Q: The site on this target, dTTP/UTP pyrophosphatase from Pseudomonas fluorescens, sets alanines and methionines among acidic and basic side chains. How can a binder cover the nonpolar surface while accommodating the charges around it?

The target sequence is: MKKLYLASGSPRRRELLTQIGIPFTAISADIDETPLANESPLAYVERLARGKAEAGRRIVTSEPPFCVLGADTAVVLDGKILGKPVDEADACAMLMMLSGKEHEVLTAIAVLDGERCESRVVRSLVRFRSISREEAAAYWASGEPRDKAGGYGIQGLGAVFVAGLNGSYSAVVGLPVCESAELLGHFGIPCWQTLNAQ

The starting design, a 75-residue minibinder, is: SAEYTRFGRRLLDAMRRMARRPPEPGDLDRAERIIYFLLEDLRDEGNDEGIREAMRVYRPLARRLRRAERERAAQ

This is the structural model for those sequences.
């Protein structure tokens, strides 16, 4: 049985892989996330997903065969990436910028097995209702936006801002489960391996 | 002294904190977002003194952040 390592600290990505019955070991894969000059958001998120998989590969001490899955998520408005908020003011400004508008969420995945690295980018469109300044402050006080690209999470308390979605819900959460299952399957790692568990 | 809403004060204080620490990647974009909504709030309140104060904080901050971006791009 080929082992899978998830090179991500994201609890949501762990939950999503578990949800589709794929066993894995989570590993740390910190990399320099500074954008390159003139790098598009699509190129950026794919480079980071591949880079995280590669960094994870270097940490793994198990004997082959195994695969490493890297992923990265970017929230994009008007061609600009909104990173994670650094404080309340940044989070509130991000939310107010997204208020009443449609934005993109790009999630890249990359799978690496020591011979090849294959990647995919999933693009989703998320539409927000209008958000008041009071709502933005209250949402920050909840703690939920602190570690989220764009300063919100679609799966939790931030769900109340989402008026519409065109794309992959799981990709917006942090891992496109359809595309991940397909790509991991091509690498010999089937989904639903834990189907008999409760 | 200028009277700020709670929202406006949070944004102004965040710019002041940013001005007191070394520049970080992404700070120019953060400062631009903050000043945009701070000025919107101040204009909604008719707070001309607040607008002048906010710009006195923002202009030198933005110059420093633009320089830092240029220096990173040159490496």
């Amino acid at each position: 049985m080929k082992k899978l390592y998830l090179a991500s600290g994201s609890p949501r990505r762990r939950e999503l892989l578990t949800q589709i019955g794929i066993p894995f070991t989570a590993i740390s894969a910190d990399i320099d996330e500074t954008p390159l000059a003139n790098e598009s958001p699509l190129a950026y998120v794919e480079r980071l997903a591949r880079g995280k998989a590669e960094a994870g590969r270097r940490i793994v001490t198990s004997e082959p065969p195994f695969c490493v899955l890297g992923a990265d998520t970017a929230v994009v408005l008007d061609g600009k990436i909104l990173g994670k908020p650094v404080d309340e003011a940044d989070a509130c400004a991000m939310l107010m910028m997204l208020s009443g508008k449609e934005h993109e969420v790009l999630t890249a995945i990359a799978v690496l097995d020591g011979e090849r690295c294959e990647s995919r980018v999933v693009r989703s469109l998320v539409r927000f209702r209008s958000i008041s300044r009071e709502e933005a402050a209250a949402y920050w006080a909840s703690g939920e936006p602190r570690d989220k690209a764009g300063g919100y999470g679609i799966q939790g308390l931030g769900a109340v801002f989402v008026a519409g979605l065109n794309g992959s819900y799981s990709a917006v959460v942090g891992l496109p489960v359809c595309e991940s299952a397909e790509l991991l399957g091509h690498f010999g790692i089937p989904c639903w391996q834990t189907l008999n568990a409760q | 002294s200028a009277e700020y809403t709670r929202f406006g004060r949070r944004l102004l204080d965040a710019m002041r904190r940013m001005a007191r620490r070394p520049p970080e990647p992404g700070d120019l974009d953060r400062a631009e977002r903050i000043i945009y909504f701070l000025l919107e709030d101040l204009r909604d309140e008719g707070n001309d003194e607040g607008i002048r104060e906010a710009m006195r904080v923002y202009r030198p901050l933005a110059r420093r952040l633009r320089r830092a971006e240029r220096e990173r791009a040159a490496q």

A: It approaches with two helices, offering hydrophobic side chains to the nonpolar patch and salt bridges to its surroundings. All structures and binding effects here are computed estimates, with no experimental test behind them.

Q: Each step mutates the binder's running best, initially the starting design. Is E40→Q predicted to be an improvement?

A: No, it is a predicted step backward. In helix 2, the binder's E40 forms a salt bridge with the target's R133, which glutamine hardly reaches. The two side chains are similar in size, so the missing negative charge is the likely cause. E40 stays.

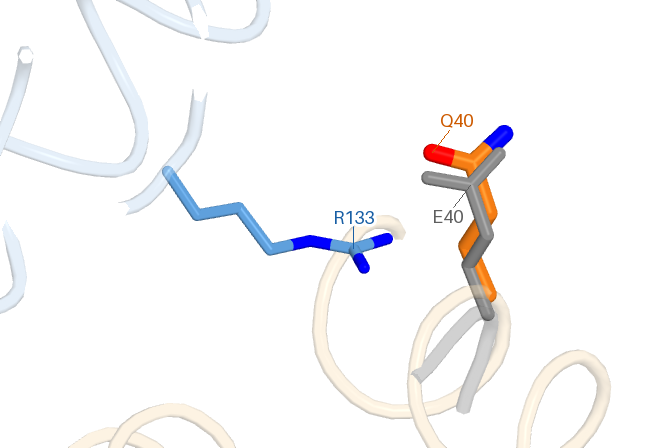
E40→Q beside the target's R133, with the old side chain gray, the new one orange and target residues blue. Throughout, dashed lines are the polar contacts of just the one model drawn; the discussion ignores those that don't recur across predictions.

Q: Does I34→Y sacrifice binding strength?

A: No, predicted strength improves greatly. The binder's I34, also in helix 2, only grazes the target's A93. Tyrosine lies against the target's A89, D90 and A93 and hydrogen-bonds to the D90 backbone. Small alanines plausibly leave room for a broad ring. Although the binder's F37 loses the target's A93 and its D44 loses the target's R133, this becomes the running best.

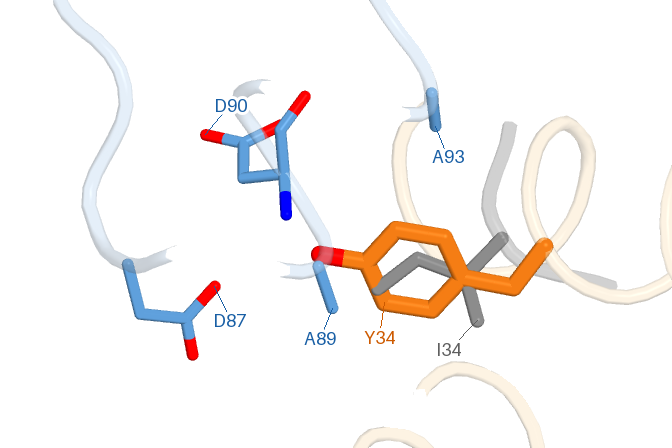
I34→Y with the target's D87, A89, D90 and A93.

Q: Where does E45→H land relative to the running best?

A: Below it in the predictions, so E45 stays. Neither side chain at this helix 2 position holds a steady target contact. The binder's F37 and D44 even regain their lost partners, so the contacts do not explain the decline.

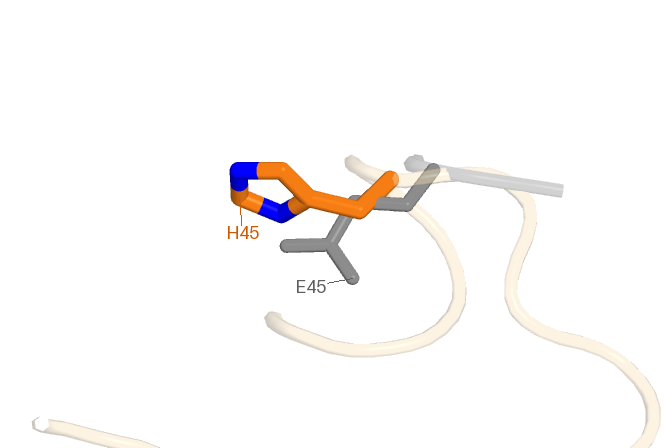
E45→H, with no target residue close enough to draw.

Q: What's the binding verdict on R33→T?

A: Indifferent, with no real change predicted. The binder's R33, in helix 2, pairs with the target's D90 and rests against M97. Threonine gives up the salt bridge but touches the target's A93 and M97, perhaps an even trade. The mutation is not kept.

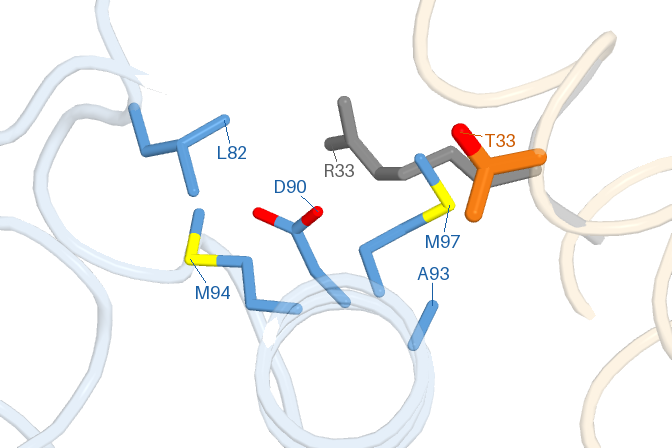
R33→T with target residues including D90, A93 and M97.

Q: How does R33→P affect recognition of the target?

A: Modelled recognition looks essentially the same. Proline also keeps contact with the target's M97 without bridging to D90, suggesting that this bridge is dispensable. Proline can strain a helix, but no net penalty appears here. The running best is unchanged.

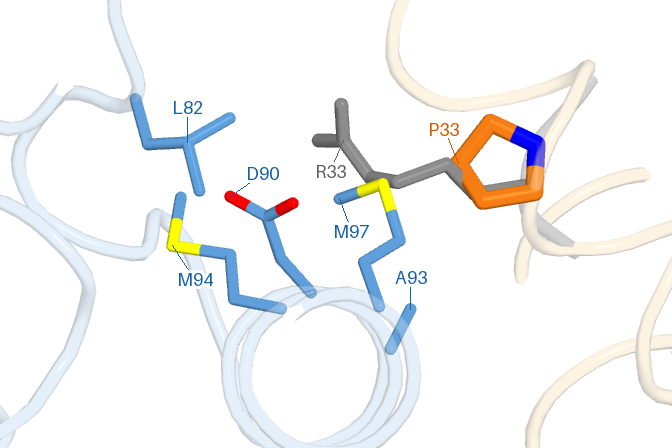
R33→P with target residues including D90, A93 and M97.

Q: Is Y34→H expected to improve on the running best?

A: No, they are predicted to be roughly equal, and Y34 stays. Histidine retains only the target's A89, losing the backbone hydrogen bond. Meanwhile, the binder's P25 and F37 pick up the target's T34 and A93, respectively. A smaller aromatic ring may suffice, or those additions may compensate.

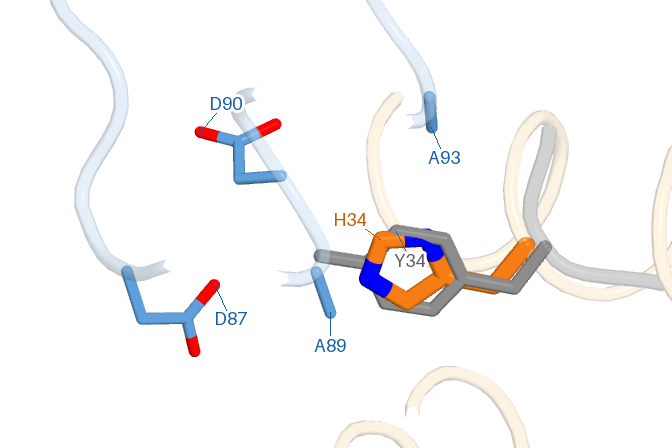
Y34→H with the target's D87, A89, D90 and A93.

Q: Does combining Y34→A with D41→E sacrifice binding strength?

A: Yes, predicted strength falls sharply. Alanine has no steady contact where the ring sat. At binder position 41, in helix 2, glutamate still touches the target's R133 but lacks aspartate's salt bridge. The pose shifts, and the binder's F7 moves from the target's M96 and R133 to E88 and A137. Either mutation could contribute, and neither is carried forward.

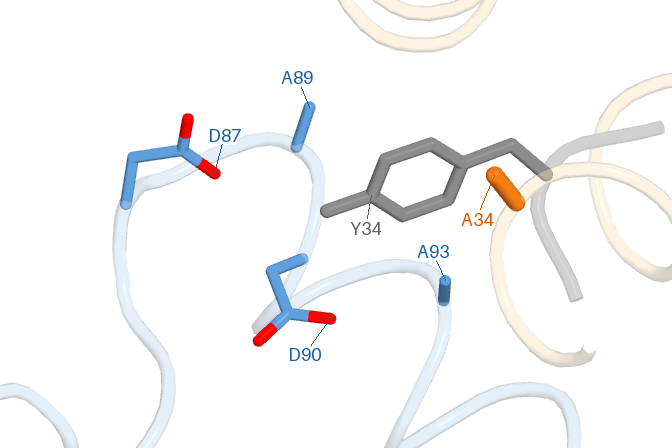
Y34→A with the target's D87, A89, D90 and A93.

Q: Where does F7→Q land against the running best?

A: Far below it, as computed. The binder's F7, in helix 1, nestles against the target's M96 and R133, whereas the glutamine variant cannot be placed on the target with confidence. A polar amide is probably a poor substitute for a ring lying against methionine and arginine. F7 stays.

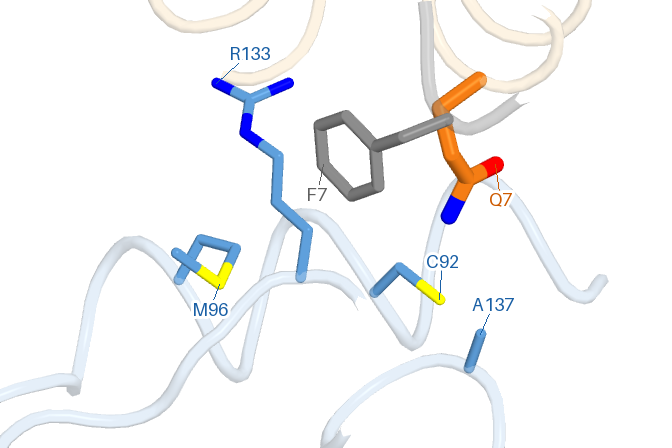
F7→Q with the target's C92, M96, R133 and A137.

Q: What's the verdict on R10→I together with R33→T?

A: Favorable, with slightly stronger predicted binding. In helix 1, isoleucine gives up arginine's salt bridge to the target's E88 but lies against both E88 and A89. Threonine keeps the target's M97 and drops the D90 bridge. Other salt bridges rearrange: the binder's R6 and D44 engage the target's E88 and R133, while the binder's D29 and R30 lose theirs. Since R33→T alone is neutral, the gain plausibly comes from I10 or the combination. Both mutations are carried forward.

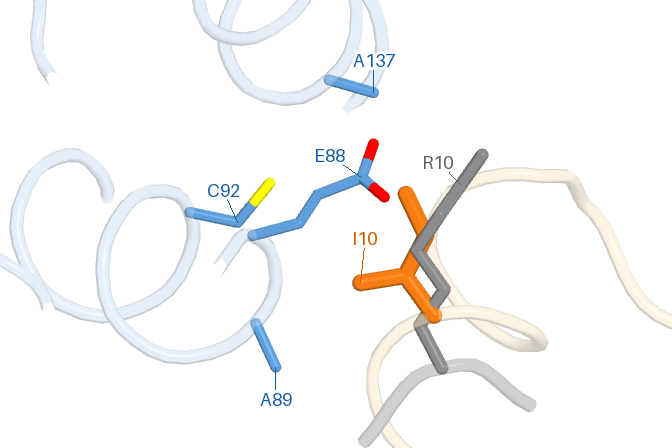
R10→I with the target's E88, A89, C92 and A137.

Q: On this background, what does E45→H do to recognition?

A: Predicted recognition is about the same. Histidine now brushes the target's R133, where glutamate has no steady contact, and the binder's D29 regains its bridge to the target's K80. The mutation is not kept, but its differing outcomes suggest that background matters.

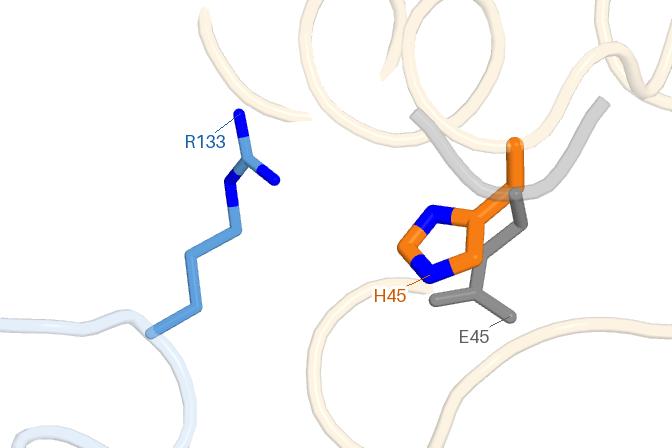
E45→H beside the target's R133.

Q: Is D44→Q predicted to be an improvement?

A: Yes, a slight one, and it joins the running best. The binder's D44, in helix 2, bridges to the target's R133, while glutamine makes no lasting contact. The contacts do not account for the gain, though the binder's E40 and D41 still pair with that arginine and may make another acid unnecessary.

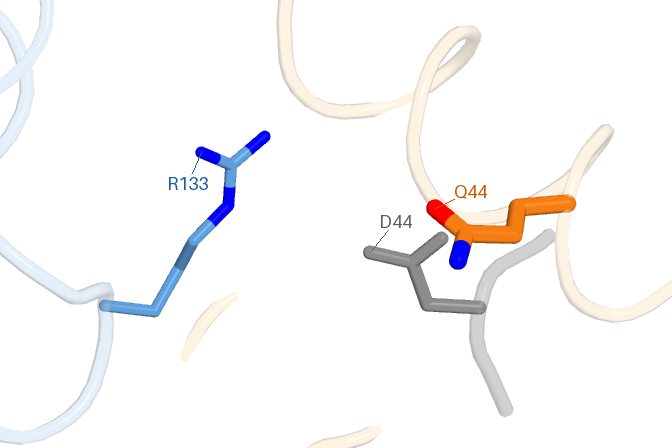
D44→Q beside the target's R133.

Q: Does F7→D sacrifice binding strength?

A: Yes, the predicted loss is large. Phenylalanine covers the target's C92, M96 and R133, whereas aspartate scarcely meets M96 and the binder adopts a different pose. Together with the glutamine result, this suggests that the spot needs nonpolar bulk, even with an arginine nearby. F7 stays.

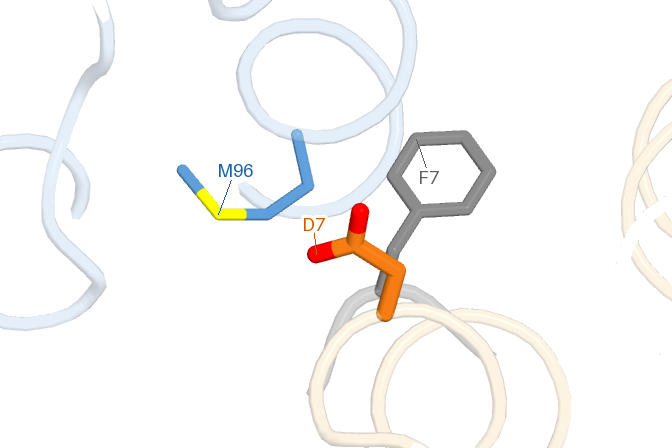
F7→D near the target's M96, with the old binder laid onto the new pose.

Q: Where does T33→R with M55→I land relative to the running best?

A: On par in the predictions. Arginine restores the bridge to the target's D90 and keeps M97, again with no evident advantage. Binder position 55, in helix 3, has no steady target contact with either side chain. Neither mutation is kept.

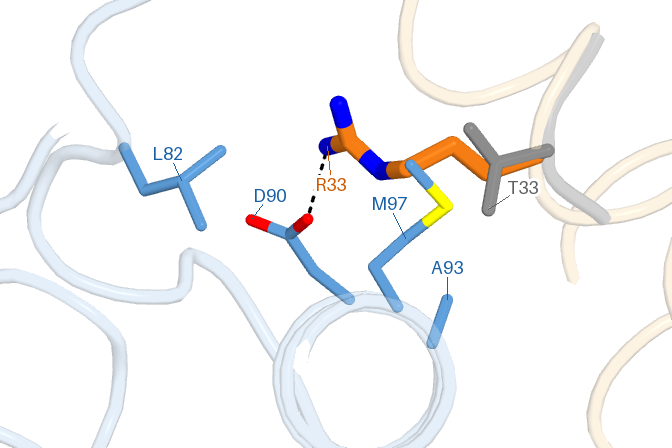
T33→R with the target's L82, D90, A93 and M97.

Q: What's the binding verdict on R30→Y?

A: Unfavorable, with much weaker predicted binding. In the running best, R30 of helix 2 lies along the target's V86 and D90 and once more forms a salt bridge with D90. Tyrosine keeps only the packing against D90. The binder's T33 also loses the target's M97, and its D41 no longer bridges to the target's R133. Arginine's reach and charge probably both suit this spot, and R30 stays.

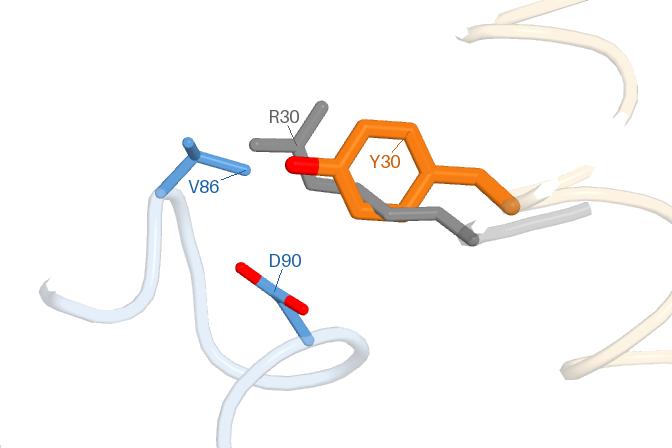
R30→Y with the target's V86 and D90.

Q: How do R6→A and D29→E together affect recognition?

A: Computed recognition is essentially unchanged. Alanine removes the helix 1 salt bridge to the target's E88, while glutamate in helix 2 preserves the one to the target's K80. The E88 bridge seems expendable, at least in this pairing. Neither mutation is adopted.

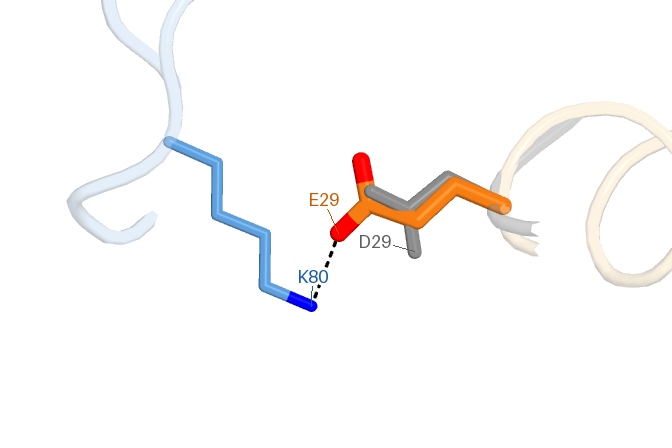
D29→E beside the target's K80.

Q: Which design is best overall?

A: The one carrying R10→I, R33→T, I34→Y and D44→Q. Its interface is modelled with confidence, and its predicted binding is far better than the starting design's.

Its sequence is: SAEYTRFGRILLDAMRRMARRPPEPGDLDRAETYIYFLLEDLRQEGNDEGIREAMRVYRPLARRLRRAERERAAQ

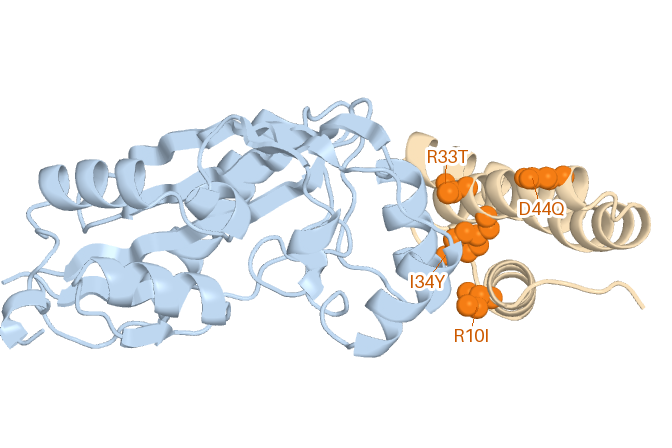
The final complex, with the target pale blue, the binder pale orange and side chains that differ from the start as orange spheres.

Q: What does this target want from a binder?

A: The predictions favor aromatic rings on the nonpolar patch: the binder's F7 against the target's C92, M96 and R133, and its Y34 over the target's A89, D90 and A93, with histidine a comparable alternative at 34. The binder's I10, L11 and F37 extend this cover, though the last two are never varied.

Around the patch, they favor the binder's R30 against the target's V86 and D90, and its E40, accompanied by D41, facing the target's R133. Other salt bridges appear less important: binder position 33 accepts arginine, threonine or proline, and position 44 slightly prefers glutamine to aspartate. The binder changes to avoid are glutamine or aspartate at 7, tyrosine at 30, loss of the charge at 40, and alanine at 34 combined with glutamate at 41.